The target is UPF0102 protein EV191_106127 from Actinomycetota.

Target sequence: MVLTGNGQSGYNNILGERGELLAARHLRARGLTVLARNWRCSDGELDLVAGVADRLVVCEVKTRTGAAFGRPGEAVTAAKARRIRRLTSLWLANQRASWNGVRFDVIEILLSAGEPPRITHHEDVF

Starting antibody Fv, with heavy (H:) and light (L:) chains each numbered sequentially: VH: EVQLVESGGGLVQPGGSLRLSCAASGFTFSAYDMHWVRQAPGKGLEWVGWIDTDDGPADYADSVKGRFTISADTSKNTAYLQMNSLRAEDTAVYYCARQGFALDYWGQGTLVTVSS VL: DIQMTQSPSSLSASVGDRVTITCRASQDIYLEFAWYQQKPGKAPKLLIYSAFLLQSGVPSRFSGSGSGTDFTLTISSLQPEDFATYYCQQHFDVPYTFGQGTKVEIK

Predicted complex (target, then binder):
Amino acid sequence: MVLTGNGQSGYNNILGERGELLAARHLRARGLTVLARNWRCSDGELDLVAGVADRLVVCEVKTRTGAAFGRPGEAVTAAKARRIRRLTSLWLANQRASWNGVRFDVIEILLSAGEPPRITHHEDVF
Amino acid sequence: EVQLVESGGGLVQPGGSLRLSCAASGFTFSAYDMHWVRQAPGKGLEWVGWIDTDDGPADYADSVKGRFTISADTSKNTAYLQMNSLRAEDTAVYYCARQGFALDYWGQGTLVTVSS
Amino acid sequence: DIQMTQSPSSLSASVGDRVTITCRASQDIYLEFAWYQQKPGKAPKLLIYSAFLLQSGVPSRFSGSGSGTDFTLTISSLQPEDFATYYCQQHFDVPYTFGQGTKVEIK
């Protein structure tokens, strides 16, 4: 494995990139159009921005490895939801398309050695 | 369906105290900020304060800072407004509201009257 | 504190009229802006969030525009049920201030 920075930080970046790519593929398979990935500004980043019809779907991607048995999806905190909503408003300010609503999803990716990725998609969580 | 129900309003003398409750249902309470907004009779809306229901930090309008305290109990899906050292100018209908992008759901309001 | 100034303070209009209400922020608030409607004896109701997005269940005759400091609420064809007071609000920075309100009366 080739590291681009500190070992743990570089490994986590590679892991996050794989999880994000798997989540994007999952959304496309479900008929969504992926509009942005890792959209960043000074205030933070949005993992995935997608659309279906005129509804915007903003997805947080959580990637884990190993046999993390019995770990259900965590509820998004008020602070995290507030930040994601503010970032979504900033993304919308840079767009010309009309949207008729915004939905926030969480996609969990479990990567286990020797097994296919397991994807759990929670729709409209906040 | 999202519902917010305020309670605890009533008549109180100046200098007294009162605690308002905002019971929430139909959504994940800890995923939303909760706000208190008041409206004096015949007047406009005045923001009172807000709380992060998960972490607990809150902020207040200068007019109530030091006298009012907002808290939340996630086990009961309830936000509270503790009002101390009440003054006549605190007389208002008090609304609680949930913040999505903006204050997307409001309770019906509860009247607080501060009078001798 | 960010001041929110609405104009006009009140207006009278006929059913079918196009009505425009403006709100000016004392500093750049980007899209951290909303419009609310309040009918007598009722709680406020969110109409527009993020300056231009229509809240679910709000009739399409309502629209919002603007960003930064100047914001507009438009009712394209005023209906009798639109008799109400309208408030703008910023939620960019504490305290999250409201405009003074605009009372719309139907003739």

All structures and binding changes described here are computational predictions, not experimental observations.

In trial 1, L:L53E is predicted to hurt binding severely. In the parent, the best design so far, L:Leu53 in CDR-L2 rests against target Trp99 (unprefixed residues belong to the target throughout). The variant cannot be placed reliably, perhaps because a carboxylate is a poor substitute for a hydrocarbon beside the indole ring.

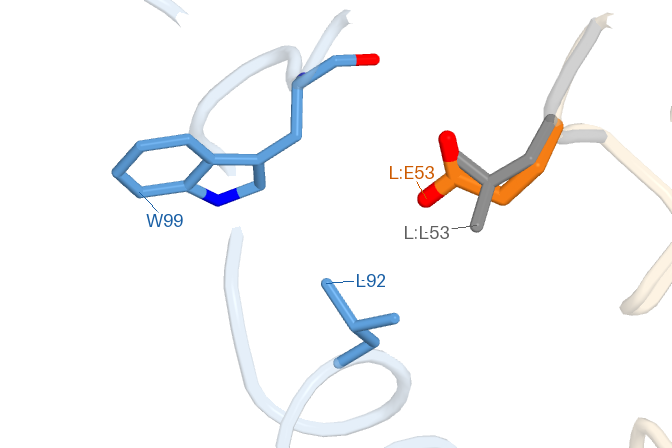
L:L53E overlaid on the parent's pose near Leu92 and Trp99, with the old side chain gray, the new one orange and target residues blue. Only one of the repeated predictions is pictured each time, with dashes for its possible hydrogen bonds; the discussion ignores those that don't recur across predictions.

In trial 2, H:A31S improves predicted binding. H:Ala31 in CDR-H1 only grazes the target around Val76 and Phe126, whereas serine hydrogen-bonds to the Val76 backbone, and H:Asp33 now also packs against Arg82. The small hydroxyl probably helps by satisfying an exposed backbone group in this target loop. The variant becomes the parent.

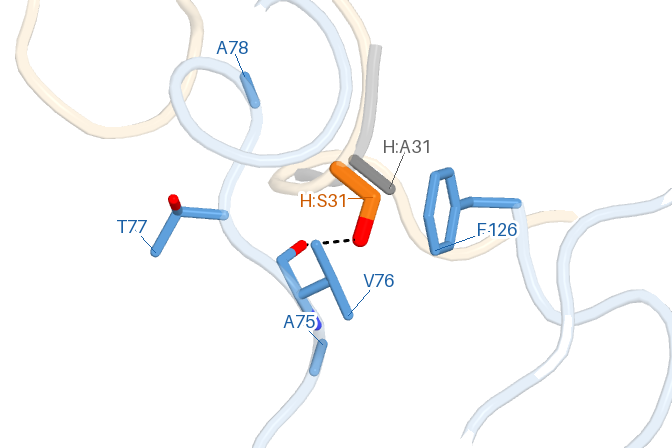
H:A31S beside Val76, Thr77, Ala78 and Phe126.

In trial 3, the predicted affinity with H:D54S roughly equals the parent's. Aspartate and serine both lie against Thr77, suggesting that this CDR-H2 contact does not need a charge. The parent is kept.

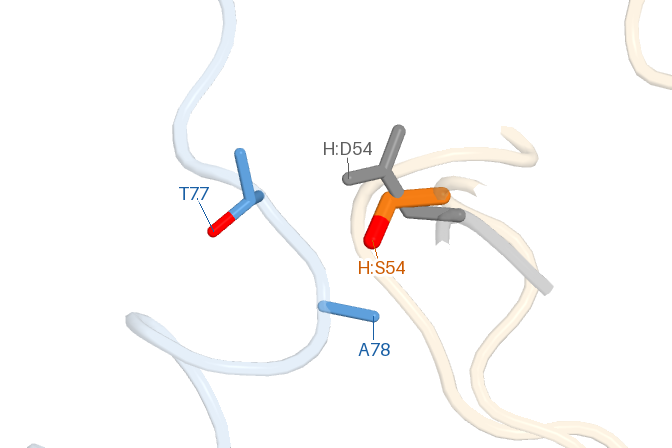
H:D54S beside Thr77 and Ala78.

In trial 4, L:L54V seems not to matter for predicted binding and is not adopted. Neither leucine nor valine makes a lasting target contact from this CDR-L2 position.

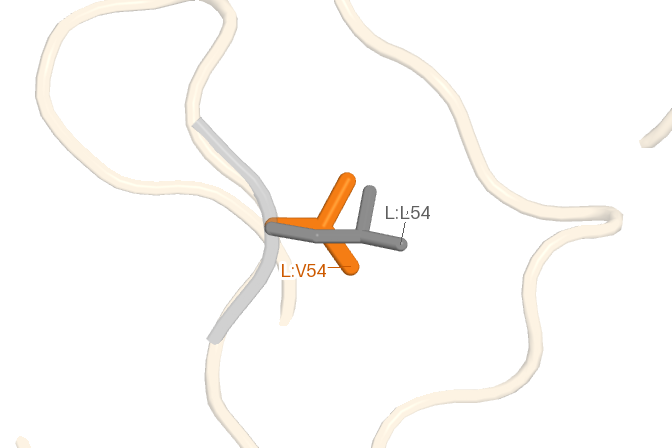
L:L54V, with no target residue close enough to be drawn.

In trial 5, H:D52K sharply reduces predicted binding. H:Asp52 in CDR-H2 forms a salt bridge with Arg82 on the target helix. Lysine still packs there but sets one positive charge beside another, the likely cause of the loss. New hydrogen bonds from H:Asp54 to the Ala78 and Ala79 backbone do not compensate.

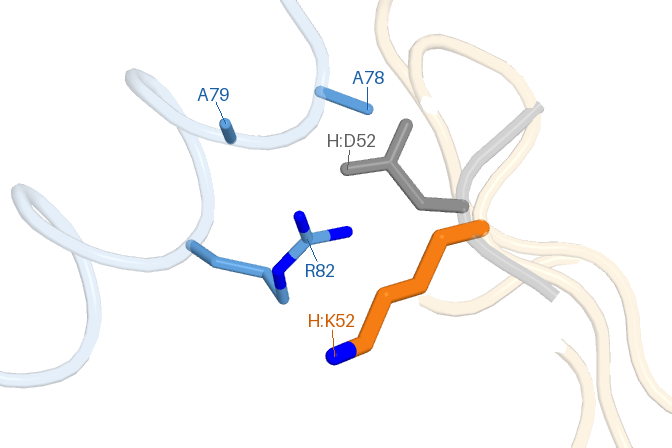
H:D52K beside Ala78, Ala79 and Arg82.

In trial 6, the modelled affinity with H:S30Q and H:D52E about matches the parent's. H:Gln30 keeps the backbone-to-backbone hydrogen bond with Ala78 and adds packing on Ala75, while H:Glu52 preserves the Arg82 salt bridge and reaches Ala79. Elsewhere, gains at Arg85, Ser89 and Leu92 accompany lost packing by L:Leu31 and L:Leu53. Charge appears to matter more than length at heavy position 52. Neither mutation is retained.

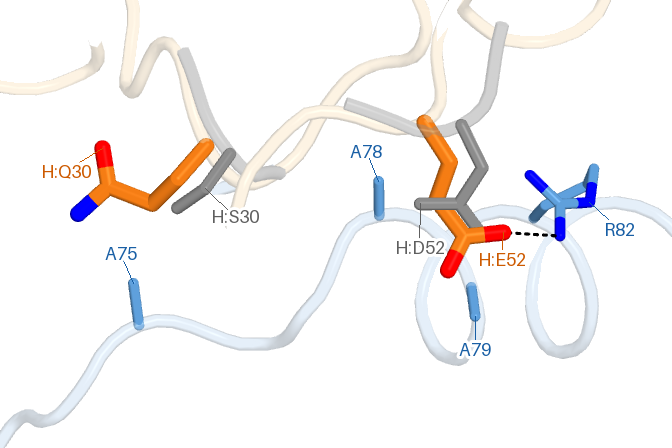
H:S30Q and H:D52E beside Ala75, Ala78, Ala79 and Arg82.

In trial 7, H:D54N with L:L54V seems to make little difference to computed binding. H:Asn54 only brushes Thr77 and Ala78, where aspartate packed against Thr77, and L:Val54 comes marginally into contact with Asn100. Both positions again look peripheral, and the parent stands.

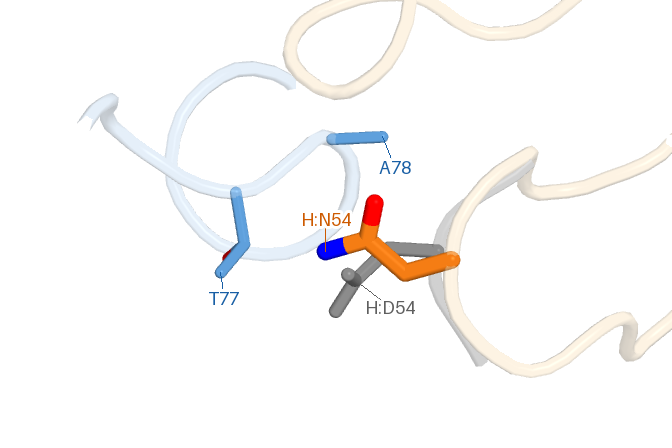
H:D54N beside Thr77 and Ala78.

In trial 8, L:L53F does essentially nothing to predicted binding. The ring extends leucine's contacts with Trp99 and Asn100 to Leu92, Gly101 and Val102. L:Tyr30 gains packing on Leu90 and the L:His91 backbone bonds to Arg86, but H:Tyr32 loses Phe126. The site appears to accept a larger hydrophobic residue without rewarding it, and leucine stays.

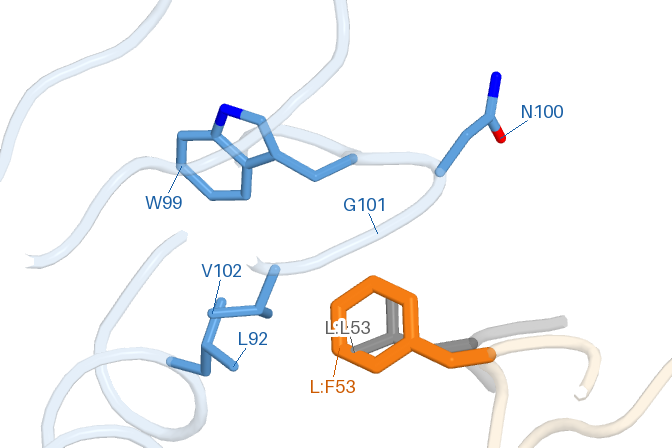
L:L53F beside Leu92, Trp99, Asn100, Gly101 and Val102.

In trial 9, the predicted affinity with H:G100P falls far below the parent's. Proline packs against Arg85, which the CDR-H3 glycine hardly reaches, and the H:Ser31 backbone gains a hydrogen bond to that arginine, while L:Leu31 loses Leu92. These contacts do not explain so large a drop. Proline may restrict a loop conformation that glycine allows.

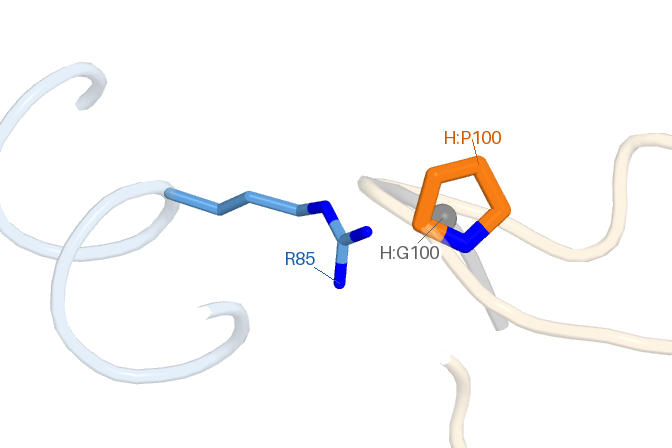
H:G100P beside Arg85.

In trial 10, H:F101E with L:E32G is predicted to damage binding badly. In the parent, H:Phe101 in CDR-H3 lies against Arg85, Thr88, Val102 and Phe104, between the target's helix and strand. L:Glu32 in CDR-L1 forms a salt bridge with Arg86 and a hydrogen bond with Ser89. The variant has no dependable binding mode. Charging a largely nonpolar contact and removing an ion pair are both plausible causes, and they cannot be separated here.

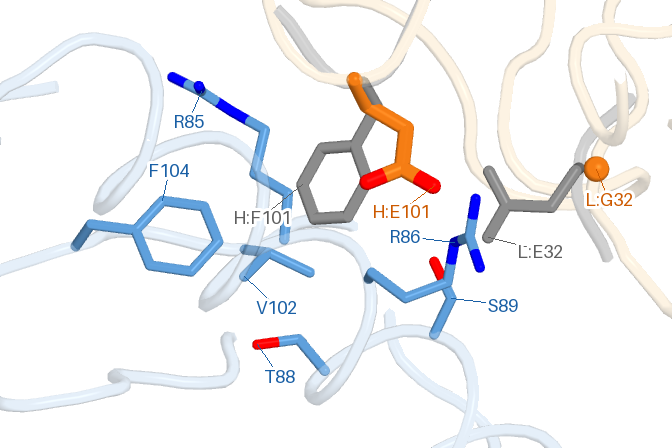
H:F101E and L:E32G overlaid on the parent's pose near Arg85, Arg86, Ser89, Val102 and Phe104.

In trial 11, H:D33F with L:L53A greatly weakens predicted binding. The parent's H:Asp33 in CDR-H1 packs and pairs with Arg82, and L:Leu53 covers Trp99 and Asn100. The variant again lacks a reliable placement. Phenylalanine cannot form the salt bridge and alanine offers little packing surface, so either change could be responsible.

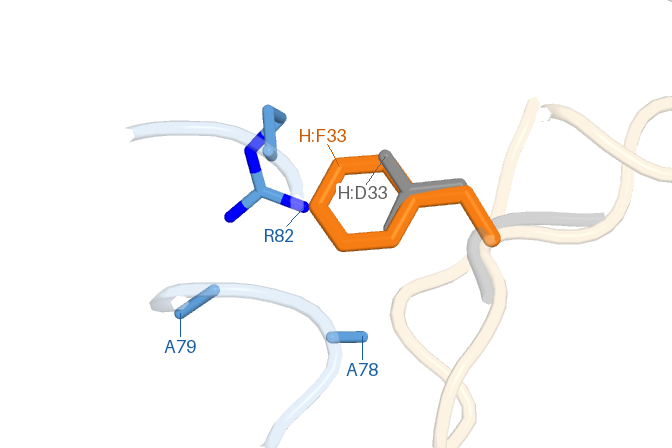
H:D33F overlaid on the parent's pose near Ala78, Ala79 and Arg82.

In trial 12, the computed affinity with H:S30V and H:Q99M is about level with the parent's. Valine keeps the Ala78 hydrogen bond, as expected for a bond between backbones. Methionine in CDR-H3, like the glutamine it replaces, only skims Arg85. Neither mutation is carried forward.

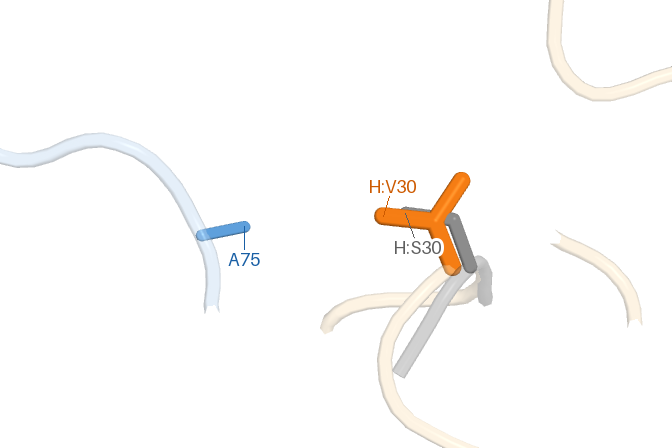
H:S30V beside Ala75.

In trial 13, H:G100S with H:F101L is predicted to hurt binding. Serine, like glycine, makes only faint contact with Arg85. Leucine keeps phenylalanine's packing on Arg85, Val102 and Phe104 but loses Thr88. Arg85 also gains packing from H:Tyr32 and hydrogen bonds from the H:Ser31 and H:Gln99 backbones, yet the variant does worse. The cost could lie in replacing the flexible glycine or in leucine's fit.

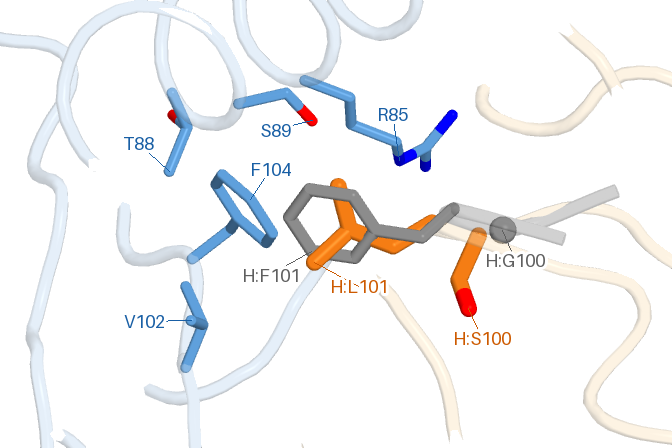
H:G100S and H:F101L beside Arg85, Thr88, Val102 and Phe104.

In trial 14, H:A102G leaves predicted binding essentially unchanged. Neither residue engages the target consistently from this CDR-H3 position, and alanine is kept.

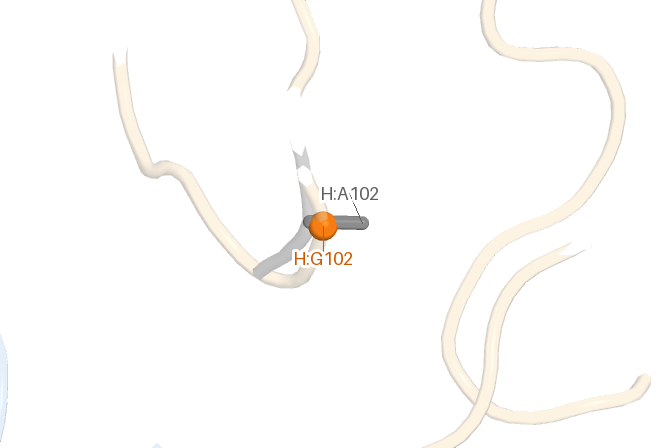
H:A102G, with no target residue close enough to be drawn.

In trial 15, the modelled affinity with L:L31G and L:F52V trails the parent's. L:Leu31 in CDR-L1 packs on Leu92 and Ala93 of the helix, and L:Phe52 in CDR-L2 lightly touches Leu92 and Trp99. Neither smaller replacement stays in contact. Reduced hydrophobic coverage probably accounts for the decline, although the share of each mutation is unknown.

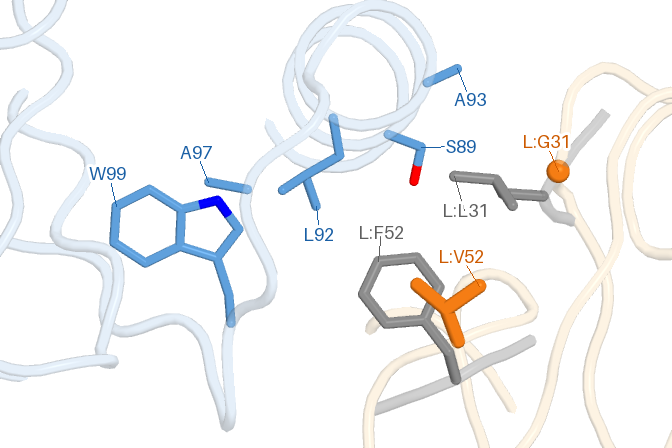
L:L31G and L:F52V near Leu92, Ala93 and Trp99.

In trial 16, H:F101M with L:F92K is predicted to help binding. Methionine keeps the packing on Arg85 and Phe104 but gives up Thr88 and Val102. In CDR-L3, lysine only grazes Arg86, as phenylalanine did. H:Tyr32 and the H:Ser31 and H:Gln99 backbones gain contacts with Arg85, but these also appear in trial 13 and cannot alone explain the improvement. Flexible methionine may fit better between helix and strand, though neither mutation is tested alone. Both enter the parent.

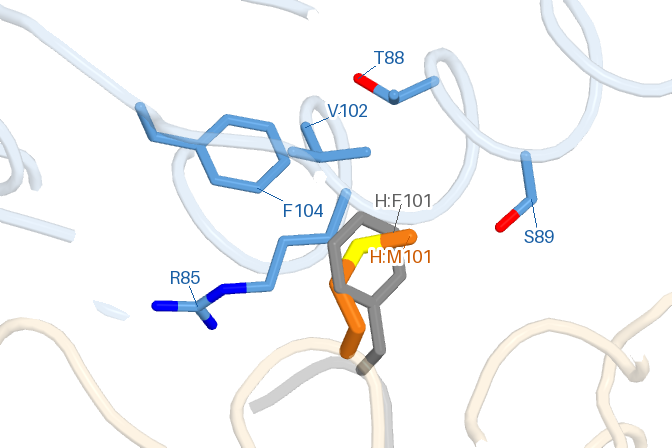
H:F101M beside Arg85, Thr88, Val102 and Phe104.

In trial 17, L:Y49R reduces predicted binding. The framework residue L:Tyr49 hydrogen-bonds to the backbone of Val102, whereas arginine merely brushes Gly101 and Val102. H:Met101 gains packing on Val102, but the H:Gln99 backbone loses its bond to Arg85. The rigid tyrosine probably positions a polar group against the strand better than arginine can, and it is retained.

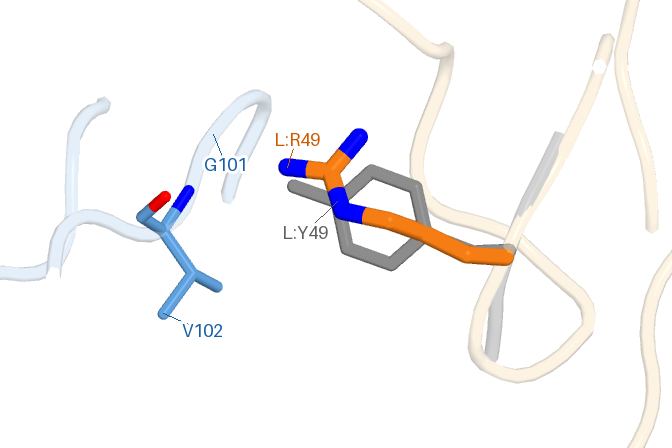
L:Y49R beside Gly101 and Val102.

The best design overall is that of trial 16, carrying H:A31S, H:F101M and L:F92K. It is predicted to bind better than the starting Fv, with moderate confidence in the modelled interface.

Final sequence: VH: EVQLVESGGGLVQPGGSLRLSCAASGFTFSSYDMHWVRQAPGKGLEWVGWIDTDDGPADYADSVKGRFTISADTSKNTAYLQMNSLRAEDTAVYYCARQGMALDYWGQGTLVTVSS VL: DIQMTQSPSSLSASVGDRVTITCRASQDIYLEFAWYQQKPGKAPKLLIYSAFLLQSGVPSRFSGSGSGTDFTLTISSLQPEDFATYYCQQHKDVPYTFGQGTKVEIK

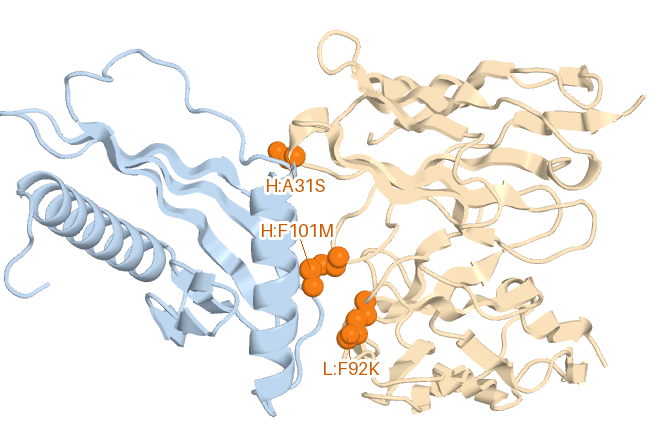
The final complex, with the target pale blue, the binder pale orange and side chains that differ from the start shown as orange spheres.

For this target, the predictions favor acidic partners for the helix arginines: H:Asp33 and H:Asp52 at Arg82, and L:Glu32 at Arg86. The evidence is clearest at heavy position 52, where glutamate appears acceptable and lysine is strongly disfavored. They also favor polar groups that meet the target backbone, namely the hydroxyls of H:Ser31 at Val76 and L:Tyr49 at Val102.

The preferred nonpolar contacts are H:Met101 against Arg85 and Phe104, L:Leu31 against Leu92 and Ala93, and leucine or phenylalanine at light position 53 against Trp99. Glycine is the safest choice at heavy position 100, while heavy positions 30, 54, 99 and 102 and light position 54 tolerate the substitutions tried. The predictions argue against a positive charge facing Arg82, a negative charge against Trp99, proline at heavy position 100 and arginine at light position 49. On the weaker evidence of paired mutations, they also discourage removing the acidic anchors, placing an acid at heavy position 101 and trimming the light chain's hydrophobic contacts.